A binder for this site on the pre-rRNA-processing protein PNO1 had to satisfy two kinds of chemistry at once. The site offered β-strands with backbone groups available for hydrogen bonding, and a surface where leucines and phenylalanines lay among charged side chains.

The target sequence was: MALIRLDDLFFETFETKDVRTLHGDNLSRAIGRIVGKDGRTRHAIENASRTRIVVADCKIHILGGFANIRIARDAICSLILGASPGKVYTKLRTIASRQKERF

The starting binder was a nanobody: QVQLQESGGGLVMTGGSLRLSCAVSGRTSSIFAYAWFRQAPGKEREFVSGMIVIRDFTYSADSVKDRFTISRDKTKNTVYLQMNSLKPEDTAVYYCAAQSARRISGRLFGGDMDYWGQGTQVTVSS

This is the structural model for those sequences.
């Protein structure tokens, strides 16, 4: 989040149930996919979208610029809906490449 | 439902240090973020430093980022502002503020935080 001004810093919160109804072990597995081993998945999303992600009590908080929050939200929602981390990483690489190409 | 009480303000010399405390009581489990704001006479209230409760994320205004540090002691339910290398322009009333997790979106550390303390005066003399 380099060079982000306070006026451009936003947050958005949603719950996993807003995307898909999950119970018990399925909910735990969805949270596990979002975070990943040693936080790797969350860190990959944060870096690609230039956001910070907080997961607590089935709530997901995303901090960052308004447009960047949308990128992170879409990645997280895909994981909740069952997409593999590999598919999510491929999409994030494409988005990151396009942002770099614009400059 | 959440009460914030600041303390630790006072008179200090230029170059000195001071630590402000914010005692937090009430239903604190719903608090997402804490912040310090300040207001000098004749000026608008401005953001100083803030933190997210669950994660090690802090953010400070450029004017104070190498001098002021926000922290929290969970055991005491107290939020601190450590102020070092104080300057006369730091003279202001300092307010502790808190943001509830019930709000689902908006500006982070905006002037419309959910809970506010009464303020504590800090005066930095030459």

All structures and outcomes here came from a model that predicts structure, and real binding might differ. Residues were numbered sequentially along each chain, without an antibody scheme.

At the outset, the nanobody's CDR3 loop paired with a target strand, its Ile104, Gly106 and Leu108 forming backbone hydrogen bonds to PNO1's Thr13, Phe11 and Leu9, respectively. CDR1 and CDR2 covered neighboring strands, and framework Phe47 rested on target Leu6. Each mutant was built on and compared with the reference, the best design up to that point.

The first mutant changed phenylalanine 32 to valine, tyrosine 59 to phenylalanine, isoleucine 104 to valine and arginine 107 to tyrosine, and it underperformed in silico. Phe32 had covered target His61 and Leu63, while Tyr59 and Arg107 had hydrogen-bonded to the target backbone. No reliable pose emerged, and no single swap could be blamed.

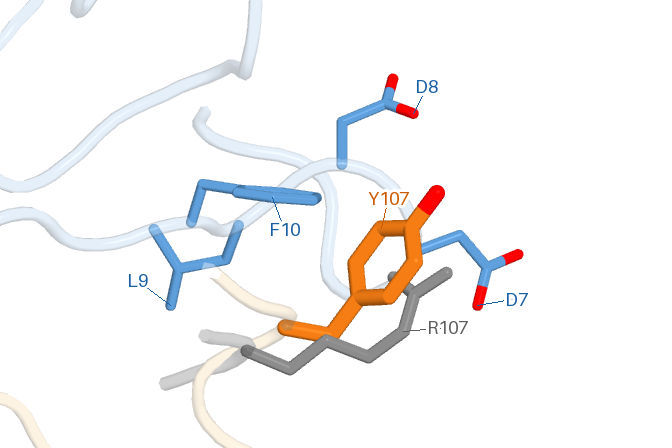
Arginine 107 to tyrosine near target Asp7 and Phe10, with the old side chain gray, the new one orange and target residues blue. Dashes in these pictures mark polar contacts in a single prediction; a bond that most other predictions lack is treated as absent in the text.

Swapping arginine 103 to threonine and leucine 108 to isoleucine was predicted to be harmful. Both original residues had touched target Phe11, and Leu108 had also reached Leu9 and Leu63. Branching close to the backbone may have fitted poorly, but the complex was too uncertain to tell.

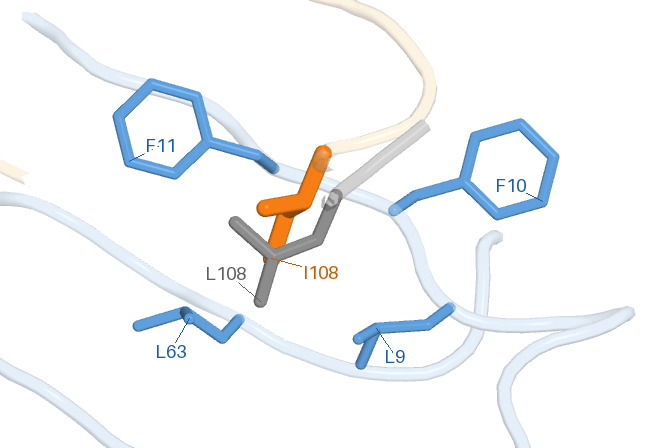
Leucine 108 to isoleucine beside target Leu9, Phe11 and Leu63.

With arginine 55 to tyrosine and arginine 103 to leucine, predicted binding was reduced. Arg55 in CDR2 had formed a salt bridge with target Glu46, which tyrosine could not replace. The mutant could not be placed confidently, leaving the cause open.

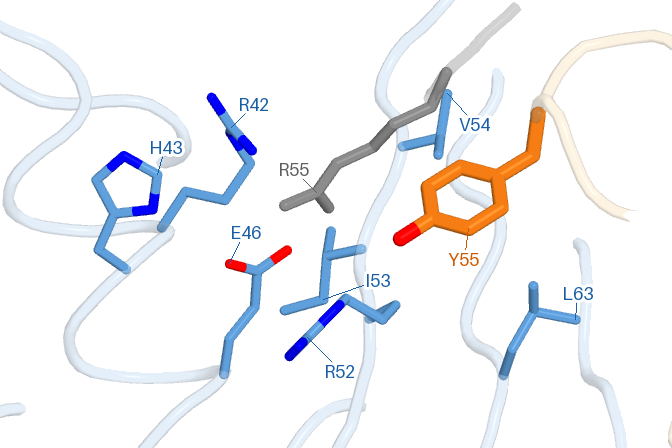
Arginine 55 to tyrosine among target Arg42, Glu46 and Arg52.

Glycine 106 to arginine was predicted to be strongly beneficial and became the reference. The residue kept its backbone hydrogen bond to target Phe11 and now also lay against that residue, as did binder Phe32. Arginine's long side chain probably covered aromatic surface that glycine had left bare. The gain came even though binder Arg55 lost its salt bridge.

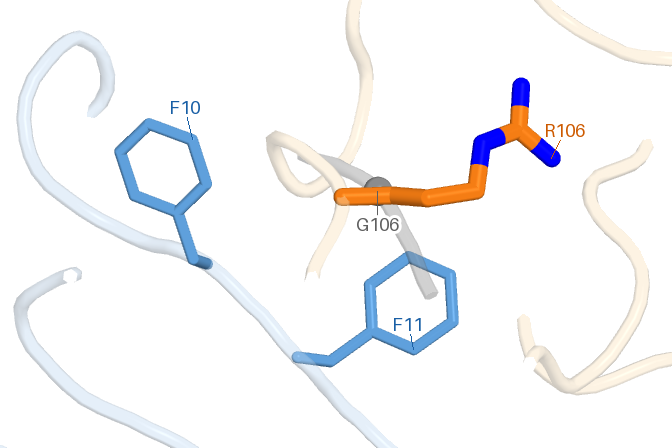
Glycine 106 to arginine beside target Phe10 and Phe11.

Arginine 55 to isoleucine with arginine 107 to proline was expected to hurt badly. Arg55 had leaned on target Arg52 despite their like charges, and Arg107 had touched target Phe10 and bonded to the Asp7 backbone. There was no trustworthy structure to show what replaced these contacts.

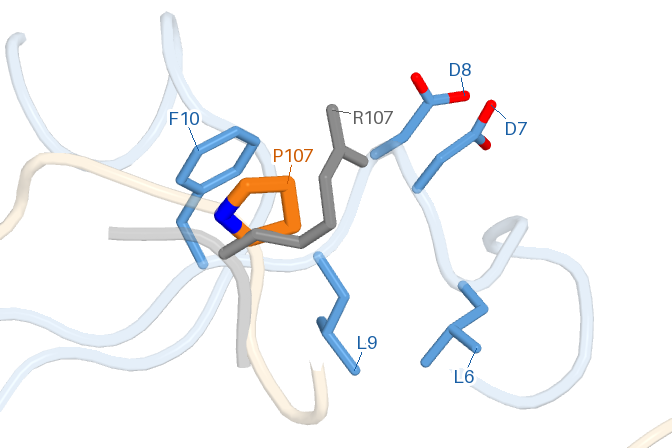
Arginine 107 to proline near target Asp7 and Phe10.

Predicted binding fell sharply with arginine 102 to tyrosine and arginine 106 to isoleucine. The two arginines had made backbone bonds to target Thr13 and Phe11. Removing the Arg106 side chain may have contributed, although the mutant's pose was unresolved.

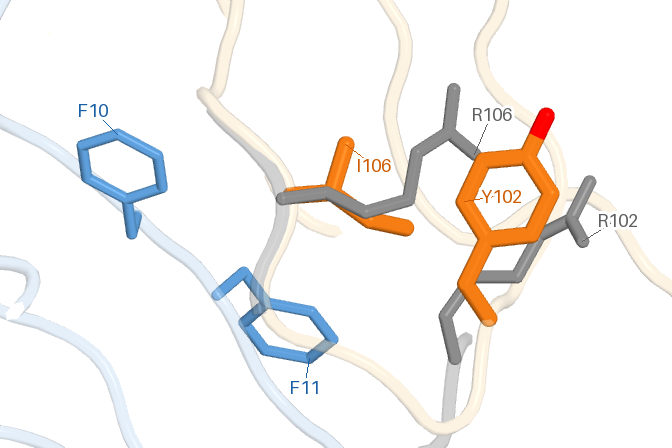
Arginine 106 to isoleucine and arginine 102 to tyrosine, with target Phe10 and Phe11.

The mutant carrying arginine 55 to lysine and leucine 108 to aspartate greatly underperformed in silico. It gave no dependable pose. Lysine preserved the charge at 55, whereas aspartate put a charge where leucine had met target Leu9 and Phe11, making it the likelier, though unproven, cause.

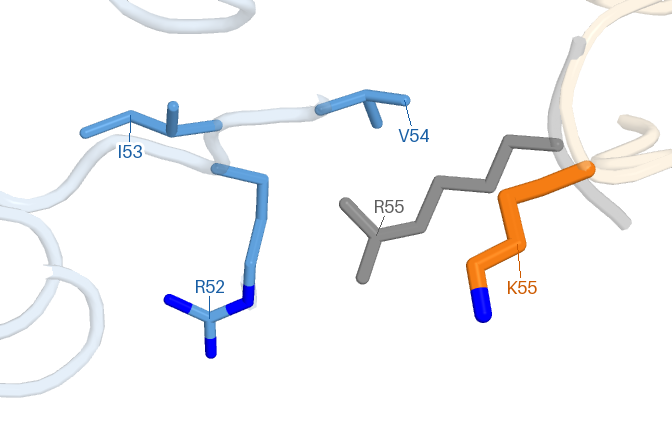
Arginine 55 to lysine, laid onto the reference pose near target Arg52, Ile53 and Val54.

Arginine 55 to isoleucine, arginine 103 to proline, serine 105 to proline and arginine 107 to proline were together predicted to be helpful, and all four entered the reference. Pro103 met target Phe14, Pro107 met Phe10, and Pro105 rested on Glu12 and Phe66, giving up serine's hydrogen bond to Glu12. Ile55 only grazed the target but removed a positive charge from beside its Arg52. The swaps at 55 and 107 had fared badly as a pair, so adding prolines at 103 and 105 reversed the outcome, perhaps by holding CDR3 in a suitable shape.

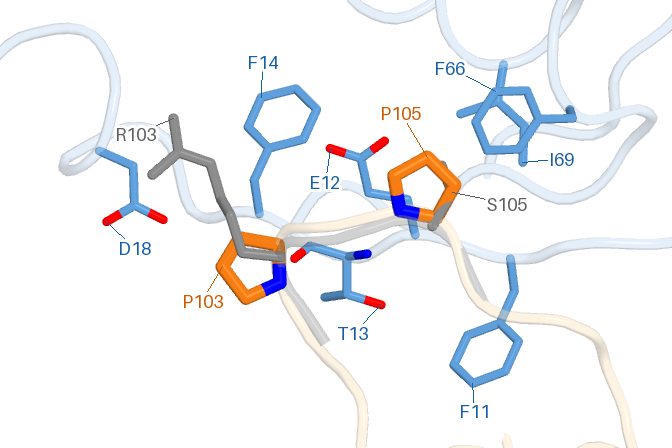
Serine 105 to proline and arginine 103 to proline near target Glu12, Phe14 and Phe66.

Combining isoleucine 104 to valine with leucine 108 to proline was predicted to be highly deleterious. Position 104 made little contact either way. Pro108, lacking an amide hydrogen, lost the backbone bond to target Leu9, though it still touched that residue. Binder positions 99, 106 and 108 all lost their packing against target Phe11, which plausibly added to the cost.

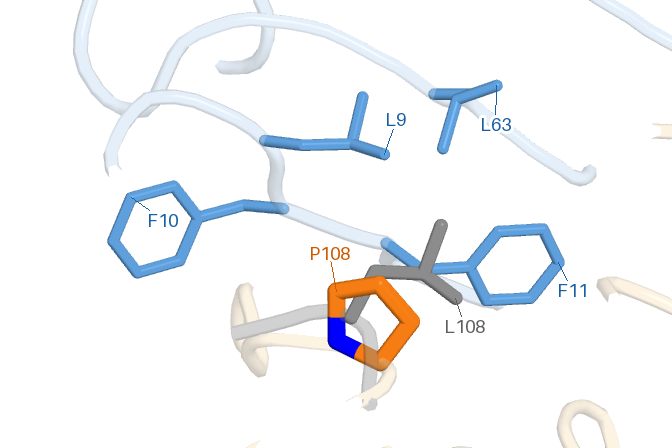
Leucine 108 to proline beside target Leu9, Phe10 and Phe11.

On its own, arginine 106 to isoleucine reduced predicted binding. The backbone bond to target Phe11 survived, but binder positions 99, 106 and 108 again ceased to press against it. A short, branched side chain apparently lacked arginine's reach, despite being more hydrophobic.

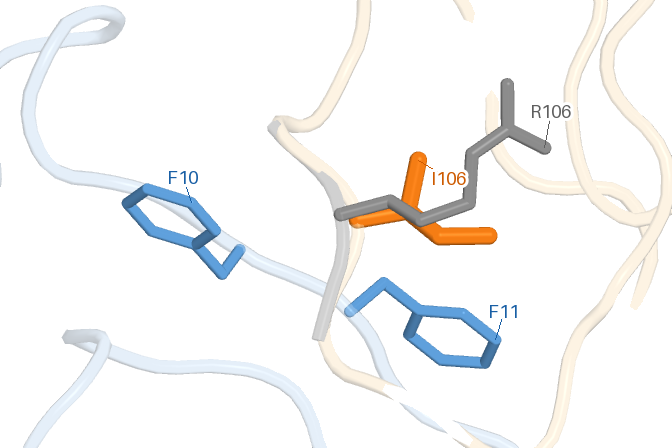
Arginine 106 to isoleucine beside target Phe10 and Phe11.

Isoleucine 104 to asparagine plus proline 105 to arginine was expected to hurt severely. Pro105 had sat against target Glu12 and Phe66, whereas Arg105 merely brushed Phe10 and Phe66, and the nanobody shifted. No salt bridge to Glu12 appeared in compensation.

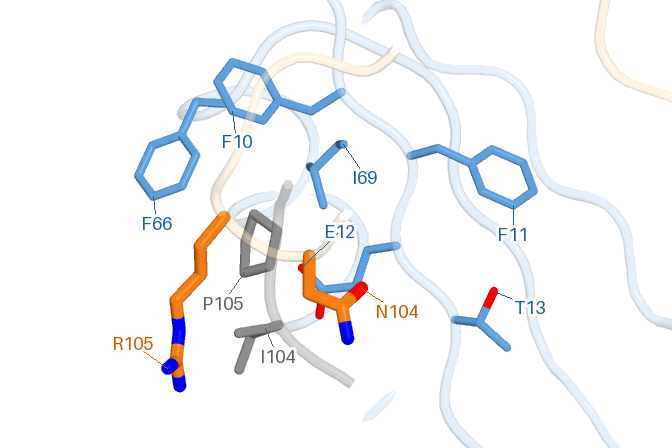
Proline 105 to arginine and isoleucine 104 to asparagine near target Phe10, Glu12 and Phe66.

The swaps isoleucine 55 to lysine and proline 105 to phenylalanine were predicted to be very harmful. No convincing complex was found. Lysine may have restored repulsion from target Arg52, and phenylalanine may have been too bulky for proline's place against target Phe66.

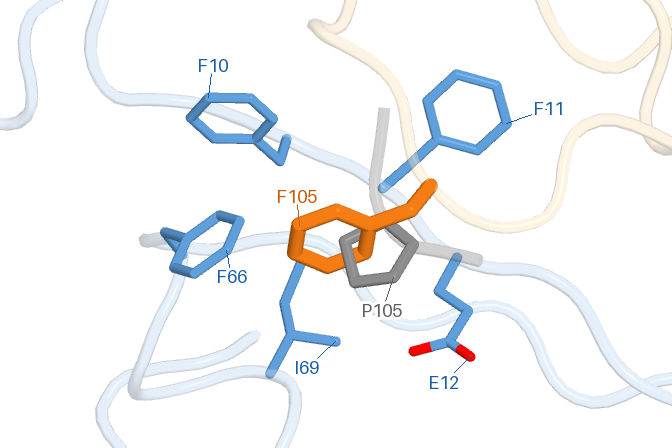
Proline 105 to phenylalanine near target Phe10, Glu12, Phe66 and Ile69.

Proline 105 to histidine, alone, underperformed in silico by a wide margin. The contacts with target Glu12 and Phe66 gave way to a glancing touch on Phe10, and the pose moved. This isolated position 105 and suggested, in line with the arginine and phenylalanine mutants, that it needed a compact or rigid residue.

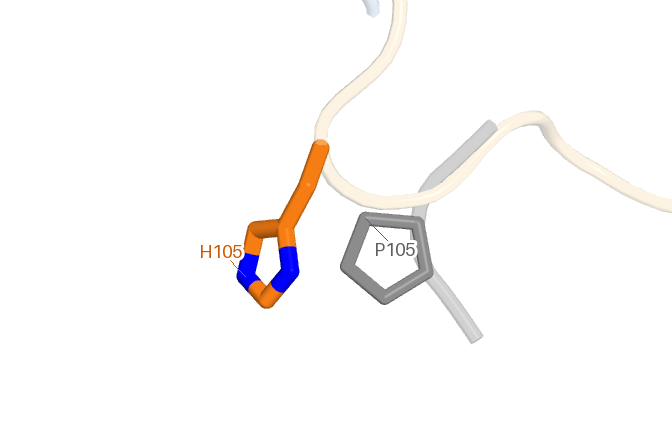
Proline 105 to histidine, with the reference binder laid onto the mutant's pose.

Predicted binding was improved by isoleucine 31 to aspartate with isoleucine 54 to valine, and both were carried forward. Asp31 in CDR1 reached target His61, where Ile31 had made no steady contact. Val54 kept its contact with His61 but released the target's own Val54. Binder Ile52 and Ile55 settled onto target Phe11, and Ile55 gained a backbone hydrogen bond to target Arg52. This CDR2 repacking may have explained the gain, but neither swap was tested separately.

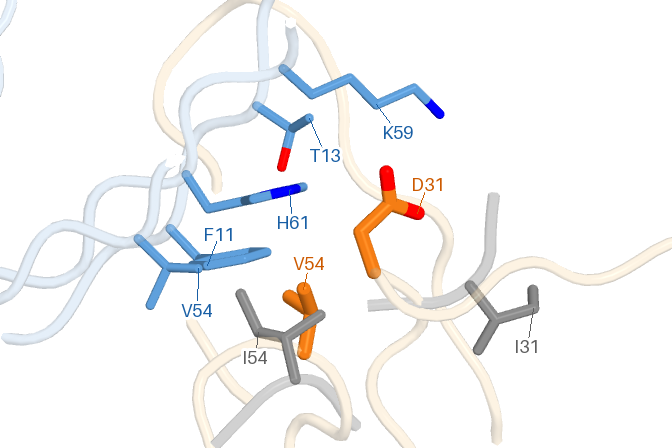
Isoleucine 54 to valine and isoleucine 31 to aspartate near target Phe11, Val54, Lys59 and His61.

Arginine 102 to glycine with leucine 108 to proline outperformed the reference in silico and replaced it. Gly102 retained the backbone bond to target Thr13. Pro108 lay against target Leu9 and Phe10, surrendering the bond to Leu9 and contacts with Phe11 and Leu63. The contacts did not readily explain the improvement. Since Pro108 had earlier belonged to a much poorer mutant, its effect may have depended on glycine's flexibility or the repacked CDR2.

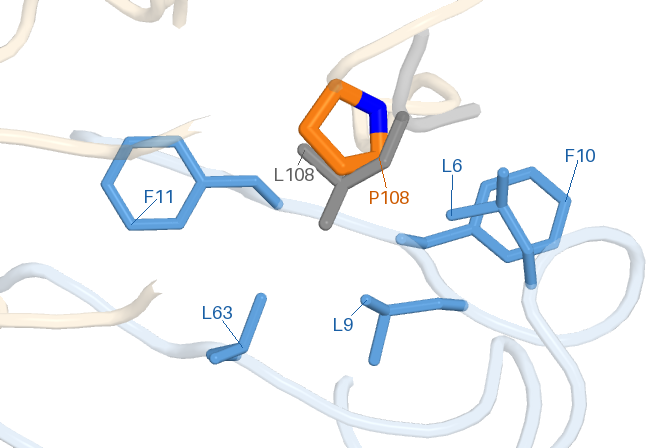
Leucine 108 to proline among target Leu6, Leu9, Phe10, Phe11 and Leu63.

Alanine 101 to asparagine was predicted to be strongly deleterious. This CDR3 alanine had nestled against target Phe11, where a larger, polar side chain probably did not fit, although no reliable pose confirmed this.

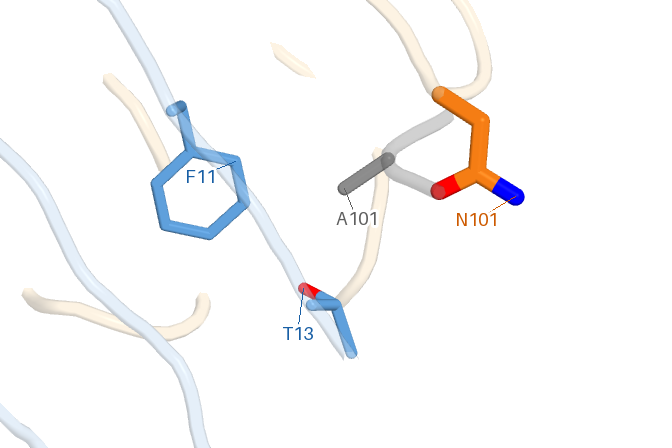
Alanine 101 to asparagine beside target Phe11 and Thr13.

The best design carried Asp31, Val54, Ile55, Gly102, Pro103, Pro105, Arg106, Pro107 and Pro108, and it far outperformed the starting nanobody in silico.

Its sequence was: QVQLQESGGGLVMTGGSLRLSCAVSGRTSSDFAYAWFRQAPGKEREFVSGMIVVIDFTYSADSVKDRFTISRDKTKNTVYLQMNSLKPEDTAVYYCAAQSAGPIPRPPFGGDMDYWGQGTQVTVSS

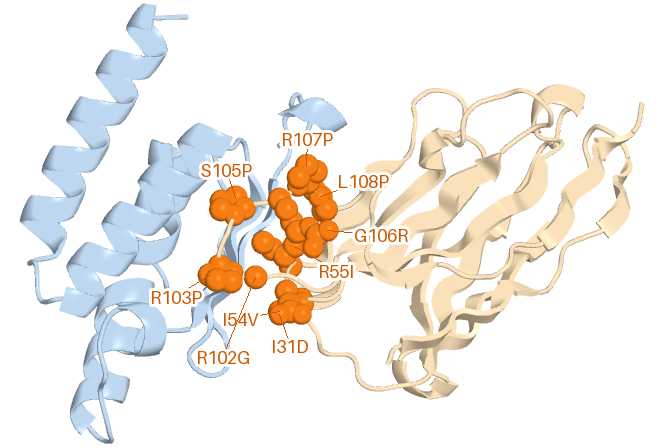
The final complex, with PNO1 pale blue, the nanobody pale orange and side chains that differ from the start as orange spheres.

Overall, the predictions favored a binder that paired its CDR3 backbone, at positions 102 and 106, with target Thr13 and Phe11, and surrounded that pairing with largely nonpolar contacts. Single swaps gave the clearest preferences: a small alanine at 101 against target Phe11, a compact proline at 105 against target Phe10, Glu12, Phe66 and Ile69, and a long arginine at 106, although its packing on Phe11 did not persist in the final model. Binder Ile52, Val54, Ile55 and Phe57 covered the hydrophobic face of the target's strands, Pro107 and Pro108 met target Phe10, and the aromatic Phe47, Tyr59 and Phe109 gathered around target Leu6.

The predictions disfavored asparagine at 101, large residues at 105, and glycine or isoleucine at 106. Less certainly, they argued against aspartate at 108 and lysine at 55. Ile55, Pro107 and Pro108 were favored only in particular combinations, so each had to be judged together with the loops around it.